The target was a bacterial L-serine ammonia-lyase, possibly a single domain of it.

Target sequence: MGLGDDEKAKALLAAGGIGVLIAEQATFAAEVCGCQAECGAASAMAAAGVVQLAGGTAEQGVAAASIALQNLLYLICDPVAELVEVPCLGKNVMAAVNAVASANMALAGVYPVIPLDEVIQAMYQVGKMLPRDLRCTGLGGLAVTTTGQEIKRRLSSAKQ

Starting minibinder: SSYSSKEESDFYDIALLTVVMQHSIQQKKRREAKKNGKDSKEDLKEVAKEATKEYIKELKKFVN

A model of the two together, with the target as the first chain:
């Protein structure tokens, strides 16, 4: 039998604690900061949760969150045809895998050099530098690829 | 540390649950805010805070 429901609940609450820090110091809104603020921040939350589930220290949890967020800075917001499933489903899976890898790094003693609060500020500043076209407007990135525009056209035609 | 295959599976389950729940709650709150004309930068930051509170509230249900 794996970990009990109480331990999973503690892990999810540890993830929630990281979420509070990011919401207070920056944002989760991809329209403000790109997908780093959603998938990247969620990955940082998940990394701390996995550390808690593995029996690690609070310091290791914070370290894992920092590693996870550093790995996913720079993510833009460019959903195809306003479909959050394309490409965001893949990004959510990647974010979960990154979280486990980041937790394992912290548990093994590989620490992030840059502390989490500074990484959160870096994410916020990177987000402020993103042009409007890369912040969920449909005007850049994958949304304006040939295939992306074709999908948008097909869905508009189906609606008539 | 070493982990059983079940423990490792639980790590990925928790990670995926965290990411998907946070994404779903944030998306729901953002759509509601935009429908109500709340789409300024400051509005969306406040909406994200509210969504995070809802995420924590949903997590507490698993403790009970």
């Amino acid at each position: 039998m794996g970990l009990g429901d109480d331990e999973k609940a503690k892990a999810l609450l540890a993830a929630g604690g990281i979420g509070v820090l990011i919401a207070e110091q920056a944002t989760f809104a991809a329209e403000v900061c790109g997908c780093q603020a959603e998938c990247g921040a969620a990955s940082a939350m998940a990394a701390a949760g996995v550390v808690q589930l593995a029996g690690g220290t609070a310091e290791q949890g914070v370290a894992a969150a920092s590693i996870a967020l550093q790995n996913l800075l720079y993510l833009i917001c460019d959903p195809v045809a306003e479909l959050v499933e394309v490409p965001c489903l893949g990004k959510n899976v990647m974010a979960a895998v990154n979280a486990v890898a980041s937790a394992n790094m912290a548990l093994a003693g590989v620490y992030p050099v840059i502390p989490l609060d500074e990484v959160i500020q870096a994410m916020y500043q990177v987000g402020k530098m993103l042009p409007r076209d890369l912040r969920c407007t449909g005007l850049g990135g994958l949304a304006v690829t040939t295939t992306g525009q074709e999908i948008k056209r097909r869905l508009s035609s189906a609606k008539q | 540390s070493s982990y059983s295959s079940k423990e490792e599976s639980d790590f990925y389950d928790i990670a995926l649950l965290t990411v998907v729940m946070q994404h779903s709650i944030q998306q729901k709150k953002r759509r509601e805010a935009k429908k109500n004309g709340k789409d300024s930068k400051e509005d969306l930051k406040e909406v994200a805070k509210e969504a995070t509170k809802e995420y924590i509230k949903e997590l507490k249900k698993f403790v009970n």

All structures and effects described here were computed, and none was measured at the bench.

## Mutant 1: His23 to Arg

Swapping His23 to Arg in the binder's first helix increased predicted affinity. The histidine had rested against target Cys88 and Asn92. Arginine kept the Cys88 contact, reached Cys39, hydrogen-bonded to Asn92 and formed a salt bridge with target Glu38. Its length and dependable positive charge probably suited that carboxylate better than the shorter, mostly neutral histidine. This mutant became the template, the design on which further swaps were made.

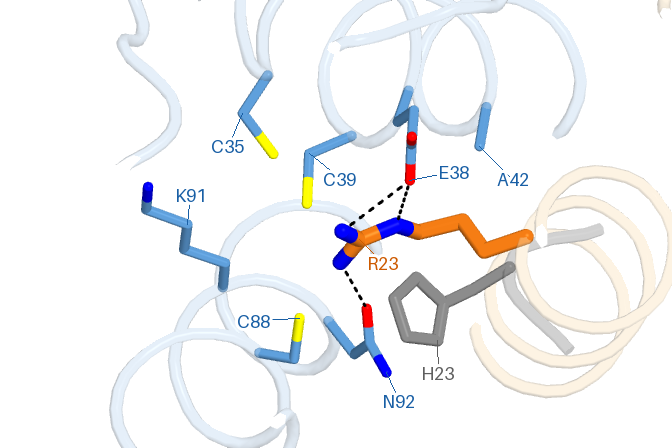
His23 to Arg near target Glu38, Cys39, Cys88 and Asn92, with the old side chain gray, the new one orange and target residues blue. Here and below, any dashes link polar atoms that lie close in one sampled model; some don't hold up in repeat predictions, and the text doesn't count them.

## Mutant 2: Lys60 to Ile

Lys60 to Ile, late in the second helix, left predicted affinity about the same. The lysine had only grazed target Leu13, and isoleucine found no lasting contact. A hydrophobic side chain near a target leucine was evidently not enough to create useful packing, and the template kept its lysine.

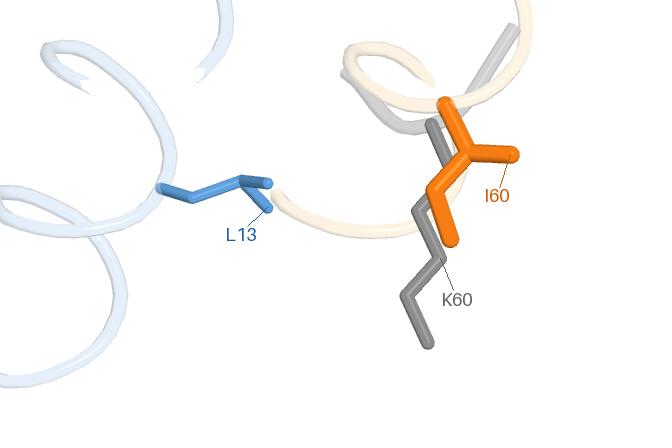
Lys60 to Ile, shown with target Leu13.

## Mutant 3: Glu7 to Leu

The mutant carrying Glu7 to Leu in the first helix underperformed the template in silico and was dropped. Neither side chain touched the target consistently. Binder Leu16 lost its contact with target Asn92, but that had also happened without penalty in mutant 2, so the contacts did not explain the decline.

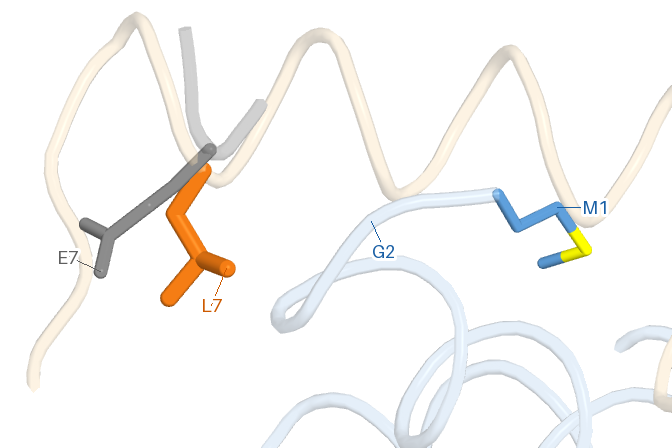
Glu7 to Leu, shown with target Met1 and Gly2.

## Mutant 4: Lys41 to Glu

Lys41 to Glu, a charge reversal in the second helix, was expected to enhance affinity. The lysine had leaned on target Val32 while sitting near another positive charge, target Arg135. Glutamate stayed against Val32 and added a hydrogen bond to target Tyr124 and a salt bridge to Lys128. The likely benefit was that repulsion gave way to attraction at a basic patch. The swap joined the template.

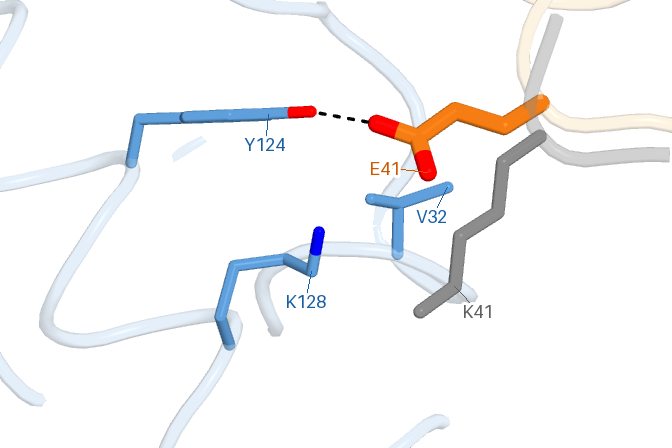
Lys41 to Glu beside target Val32, Tyr124 and Lys128.

## Mutant 5: Tyr12 to Met

With Tyr12 to Met in the first helix, predicted affinity hardly moved, so the tyrosine stayed. Its ring had covered target Val97 and Val100, whereas methionine lay against Ala96 and Val97. This nonpolar stretch seemed to accept either an aromatic ring or a flexible hydrophobic chain.

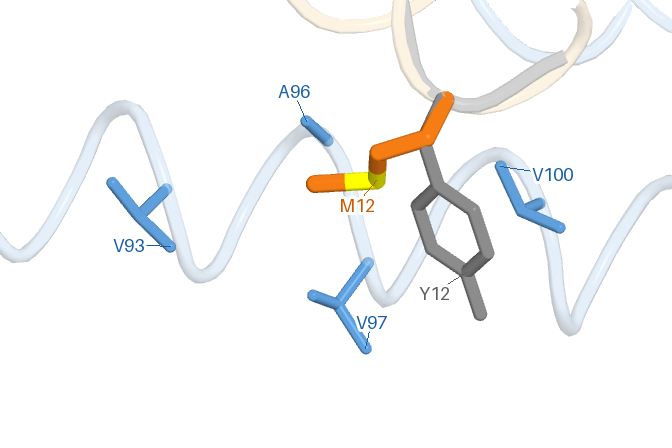
Tyr12 to Met near target Ala96, Val97 and Val100.

## Mutant 6: Thr52 to Arg

Predicted affinity decreased with Thr52 to Arg in the second helix, and the swap was not kept. Threonine had fitted against target Gly19 and Val20, while arginine exchanged the Val20 contact for Phe28. Other contacts shifted too: binder Lys45 gained a hydrogen bond to target Tyr124, but binder Arg30 lost one to the Phe28 backbone. A long, charged side chain was probably hard to accommodate on this close, nonpolar surface.

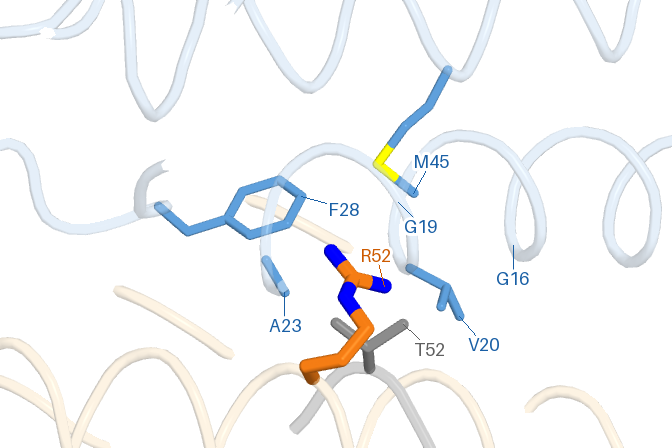
Thr52 to Arg among target Gly19, Val20, Ala23 and Phe28.

## Mutant 7: Tyr3 to Ile

Tyr3 to Ile, in the binder's N-terminal loop, made no real difference in silico. The tyrosine had merely brushed target Ala54, Asn104 and Leu107, and isoleucine made no persistent contact. There was apparently little to lose here, and the template stood.

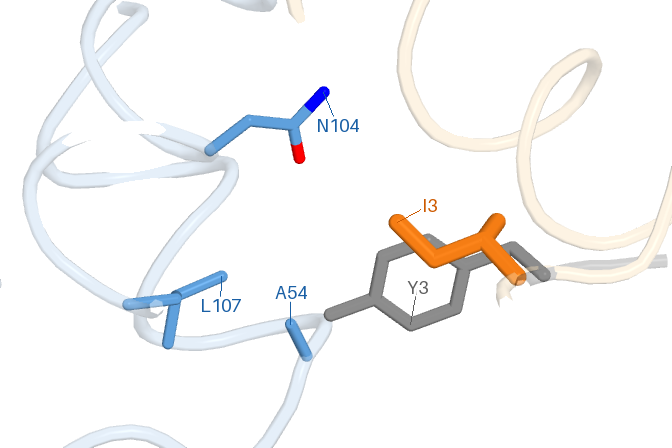
Tyr3 to Ile, shown with target Ala54, Asn104 and Leu107.

## Mutant 8: Arg23 to Ala and Arg30 to Leu

Together, the first-helix swaps Arg23 to Ala and Arg30 to Leu were expected to reduce affinity. Both arginines had formed salt bridges with target Glu38. Arg23 had also hydrogen-bonded to target Asn92, and Arg30 had engaged target Glu31 and the Phe28 backbone. Alanine only skimmed Glu38, and leucine did the same at Glu31. Removing the positive partners of this acidic patch was the likely cause, though the cost could not be divided between the swaps. Both arginines remained in the template.

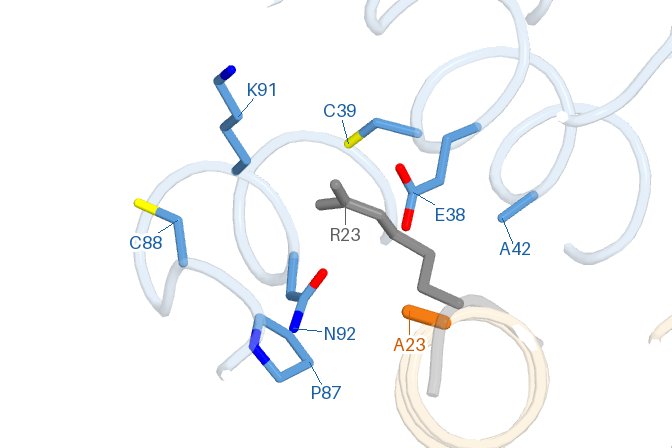
Arg23 to Ala near target Glu38, Cys39 and Asn92.

## Mutant 9: Ala15 to Leu

Ala15 to Leu, partway along the first helix, sharply decreased predicted affinity and was discarded. The alanine's methyl group had nestled against target Ala96. With leucine, the binder could not be placed reliably on the target, so there were no new contacts to interpret. Most plausibly, the helices approached too closely here to admit a bulky side chain.

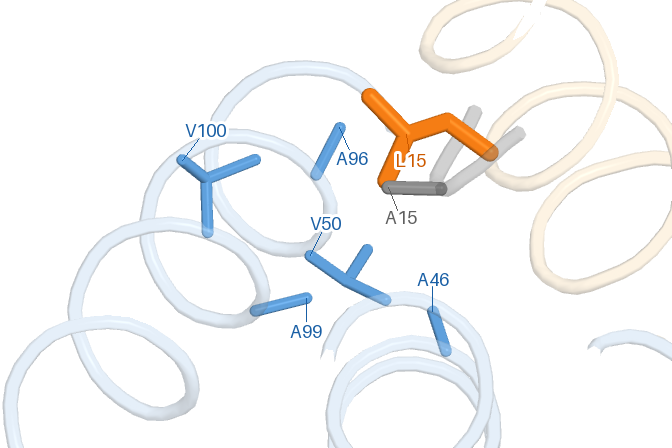
Ala15 to Leu, shown with target Ala46, Val50, Ala96, Ala99 and Val100.

## Mutant 10: Lys60 to Arg

The Lys60 to Arg mutant roughly matched the template in silico and was not adopted. Like lysine, arginine made only glancing contact with target Leu13. Taken with the isoleucine result, this suggested that neither charge nor shape mattered much at this spot on the second helix.

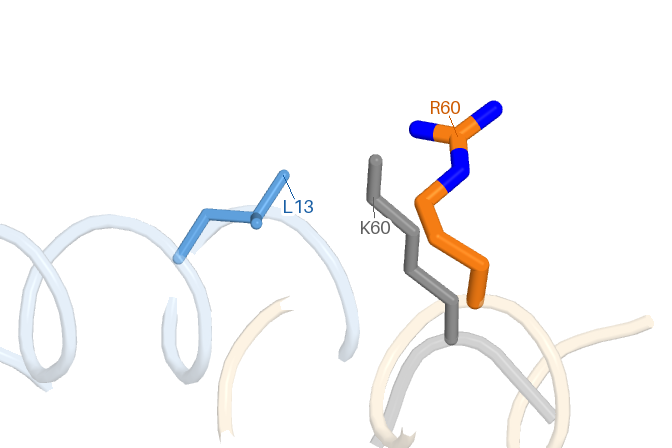
Lys60 to Arg beside target Leu13.

## Mutant 11: Ala48 to Ser

Ala48 to Ser in the second helix produced a large increase in predicted affinity. Alanine had simply rested on target Phe28. Serine preserved that contact and added a hydrogen bond to the same residue's backbone. Elsewhere, binder Lys45 gained a hydrogen bond to the backbone of target Ala26, and binder Tyr55 settled against target Leu12.

Loops often leave backbone groups free to pair, and serine was probably small enough to satisfy one in this target loop without disturbing the fit. The swap was carried forward.

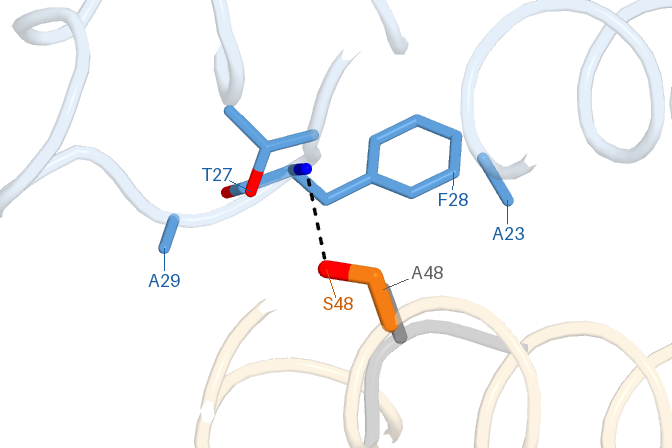
Ala48 to Ser next to target Ala23, Thr27, Phe28 and Ala29.

## Mutant 12: Thr52 to Ile

Predicted affinity held steady with Thr52 to Ile, and the template kept threonine. Both residues sat against target Gly19 and Val20. Since isoleucine shares threonine's beta-branched shape but lacks its hydroxyl, and arginine had fared worse, a compact fit seemed more important here than polarity.

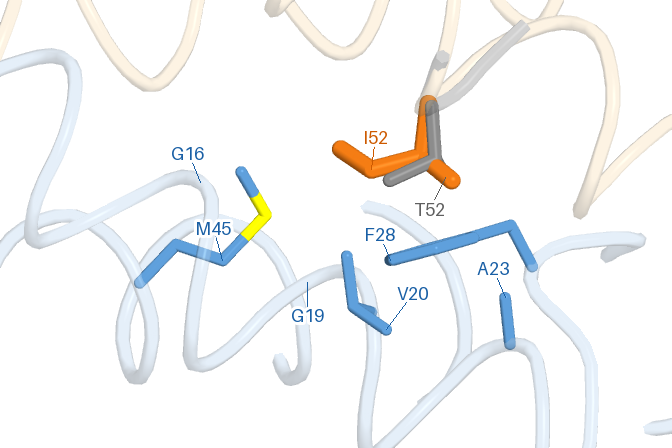
Thr52 to Ile near target Gly16, Gly19, Val20 and Phe28.

## Mutant 13: Val63 to Lys

Val63 to Lys, in the binder's C-terminal tail, was expected to have little effect on affinity and was set aside. Valine had touched target Ala9, Lys10 and Leu13, whereas lysine held no stable contact. Those tail contacts apparently contributed little.

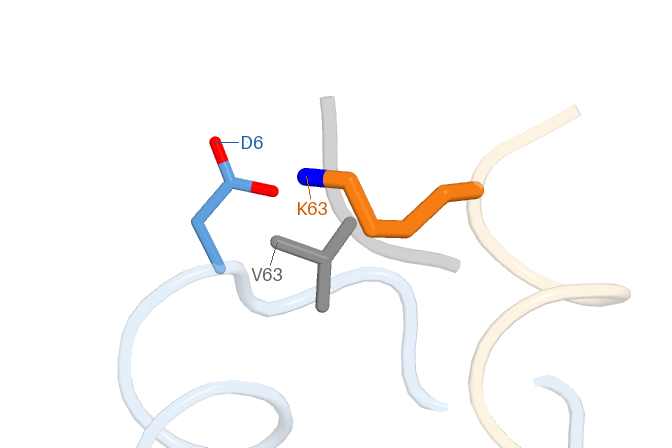
Val63 to Lys with target Asp6, the old binder overlaid on the new pose.

## Mutant 14: Val63 to Asp

Val63 to Asp performed on a par with the template in silico, so valine stayed. Aspartate gave up the contacts with target Ala9 and Lys10 and scarcely reached Leu13. Tolerance of either charge supported the view that this position was peripheral.

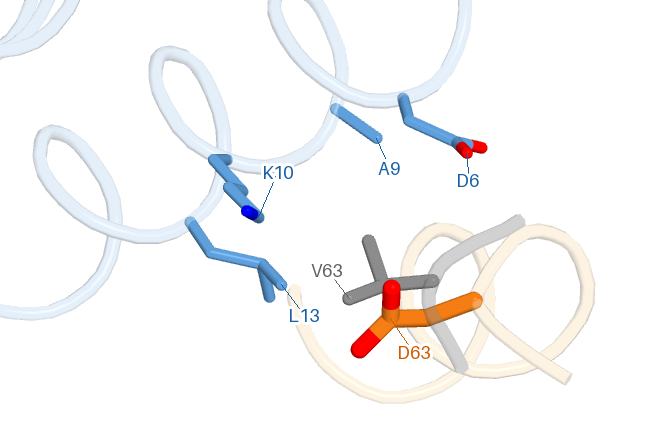
Val63 to Asp, shown with target Asp6, Ala9, Lys10 and Leu13.

## Mutant 15: Gln27 to Asn

Shortening Gln27 to Asn in the first helix left predicted affinity essentially unchanged. Glutamine had hydrogen-bonded to target Glu38, which asparagine could only just touch. The bond may have been dispensable because binder Arg23 and Arg30 already paired with that carboxylate. The template retained glutamine.

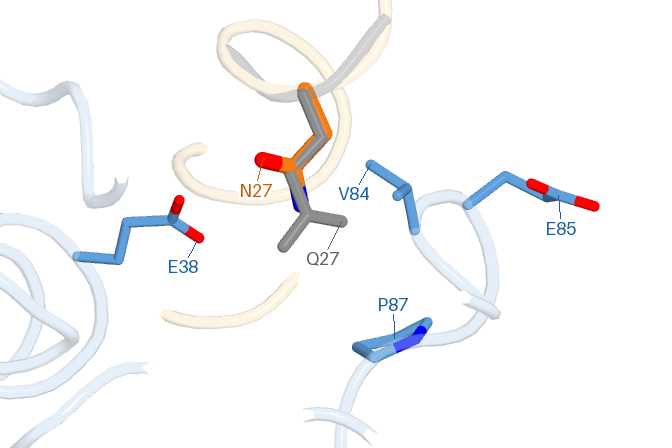
Gln27 to Asn near target Glu38, Glu85 and Pro87.

## Mutant 16: Leu16 to Phe

Leu16 to Phe in the first helix brought no appreciable change in predicted affinity and was not retained. The ring kept leucine's contacts with target Asn92 and Ala96 and extended to Val93. Unlike neighboring position 15, this site appeared to have room for bulk, though filling it earned nothing.

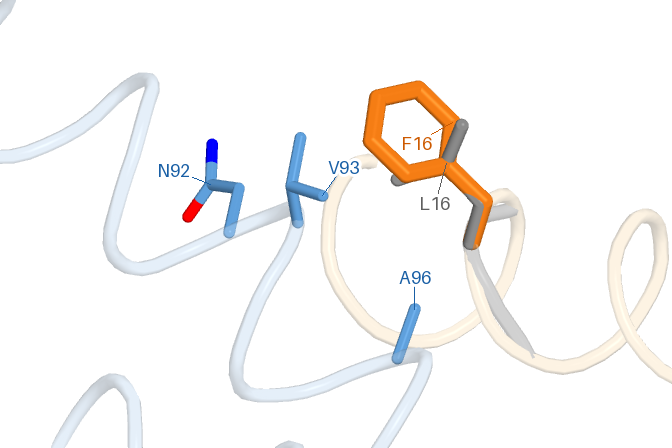
Leu16 to Phe beside target Asn92, Val93 and Ala96.

## Mutant 17: Gln26 to Phe and Leu59 to Ala

The mutant combining Gln26 to Phe in the first helix with Leu59 to Ala in the second outperformed the template in silico. Glutamine had contacted target Phe28, while phenylalanine spread across Phe28, Ala29 and Glu38. Alanine, despite its size, kept leucine's contacts with target Leu12 and Leu13. Binder Ile14 also gained contact with target Ala11 and Leu12, although binder Arg30 lost its hold on the Phe28 backbone and Ala29.

Broader coverage of the target loop, a closer fit near Leu12, or both could have been responsible, as neither swap was tested alone. Both entered the template.

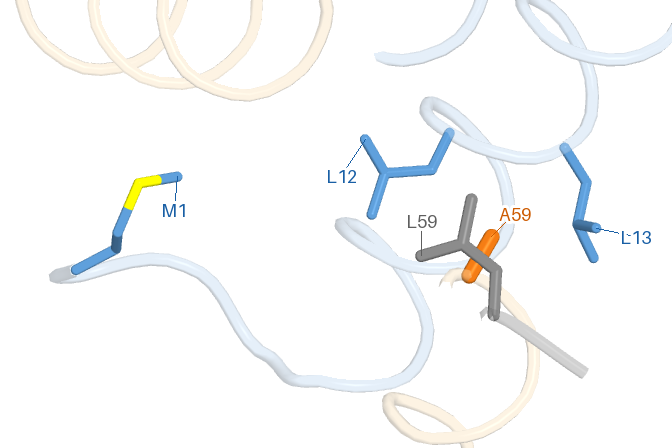
Leu59 to Ala, shown with target Met1, Leu12 and Leu13.

## Mutant 18: Ile14 to Val and Gln27 to His

Pairing Ile14 to Val with Gln27 to His, both in the first helix, gave about the same predicted affinity. Isoleucine had reached target Lys8, Ala11, Leu12, Val50 and Leu53, of which valine kept only Leu53. Histidine preserved the hydrogen bond to target Glu38 and the contact with Pro87, but not Glu85. The contacts did not explain why so much lost packing went unpenalized. Neither swap was kept.

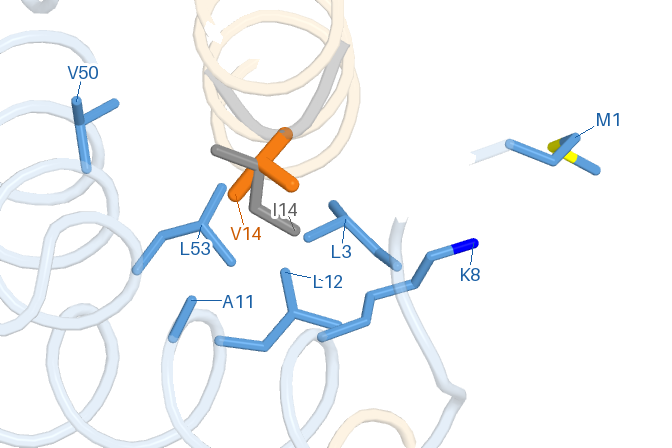
Ile14 to Val among target Lys8, Ala11, Leu12, Val50 and Leu53.

## Mutant 19: Phe26 to Leu and Leu44 to Phe

Phe26 to Leu plus Leu44 to Phe came out level with the template in silico and did not replace it. At position 26, leucine held on to target Phe28 but lost Ala29 and Glu38. On the second helix, Phe44 added target Glu31 and Val32 to the existing Ala29 contact. A loss and a gain may have cancelled, or neither swap may have mattered much.

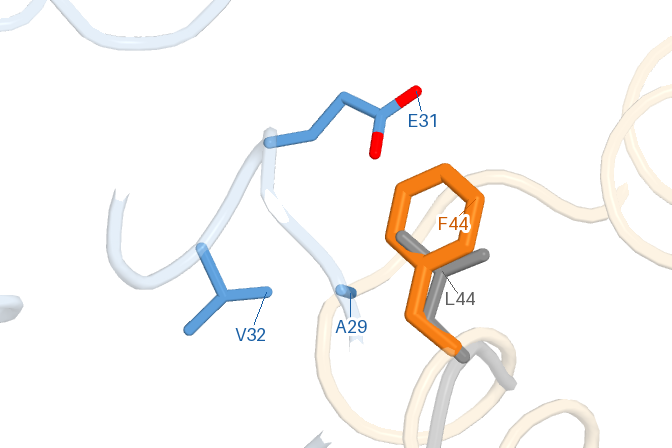
Leu44 to Phe beside target Ala29, Glu31 and Val32.

## The best design and what the predictions favored

Mutant 17 was the best overall and far outperformed the starting binder in silico. It carried His23 to Arg, Gln26 to Phe, Lys41 to Glu, Ala48 to Ser and Leu59 to Ala.

Final sequence: SSYSSKEESDFYDIALLTVVMQRSIFQKKRREAKKNGKDSEEDLKEVSKEATKEYIKEAKKFVN

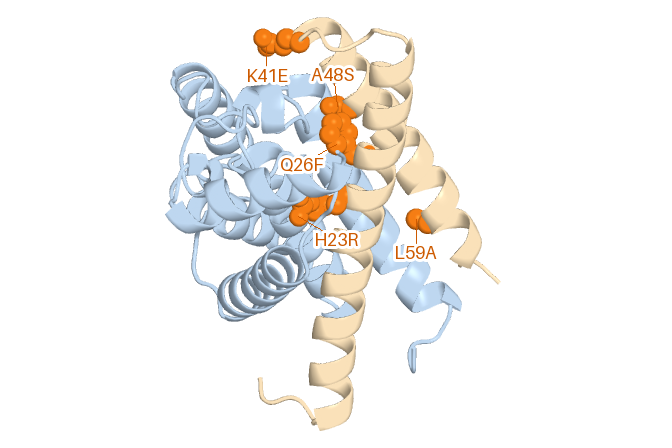
The whole final complex, with the target pale blue, the binder pale orange and side chains that differ from the start as orange spheres.

The predictions favored two helices laid over a largely nonpolar surface. On the first, binder Phe11, Tyr12, Ile14, Ala15, Leu16, Thr18 and Val19 covered the target around Met45, Val50, Leu53, Ala96 and Val100. On the second, Thr52, Tyr55 and Ala59 followed the target helix from Leu12 to Val20. Small or compact residues were preferred where the fit seemed close: alanine at binder position 15, and threonine or isoleucine at 52. Positions 12 and 16 accepted other large hydrophobic side chains.

Around that core, the predictions rewarded locally matched charge, with arginines at binder positions 23 and 30 facing the target's Glu31 and Glu38 patch, and glutamate at 41 facing target Lys128. At the target's Phe28 loop, they strongly favored a small hydrogen-bonding residue, serine, at binder position 48. Phenylalanine at 26 also lay on that loop, but its benefit was seen only together with alanine at 59.

The swaps tried at binder positions 3, 27, 60 and 63 made little computed difference. The changes to avoid, on these predictions, were bulk at 15, a long charged side chain at 52, removing the arginines at 23 and 30 together and, for reasons the contacts did not reveal, leucine in place of Glu7.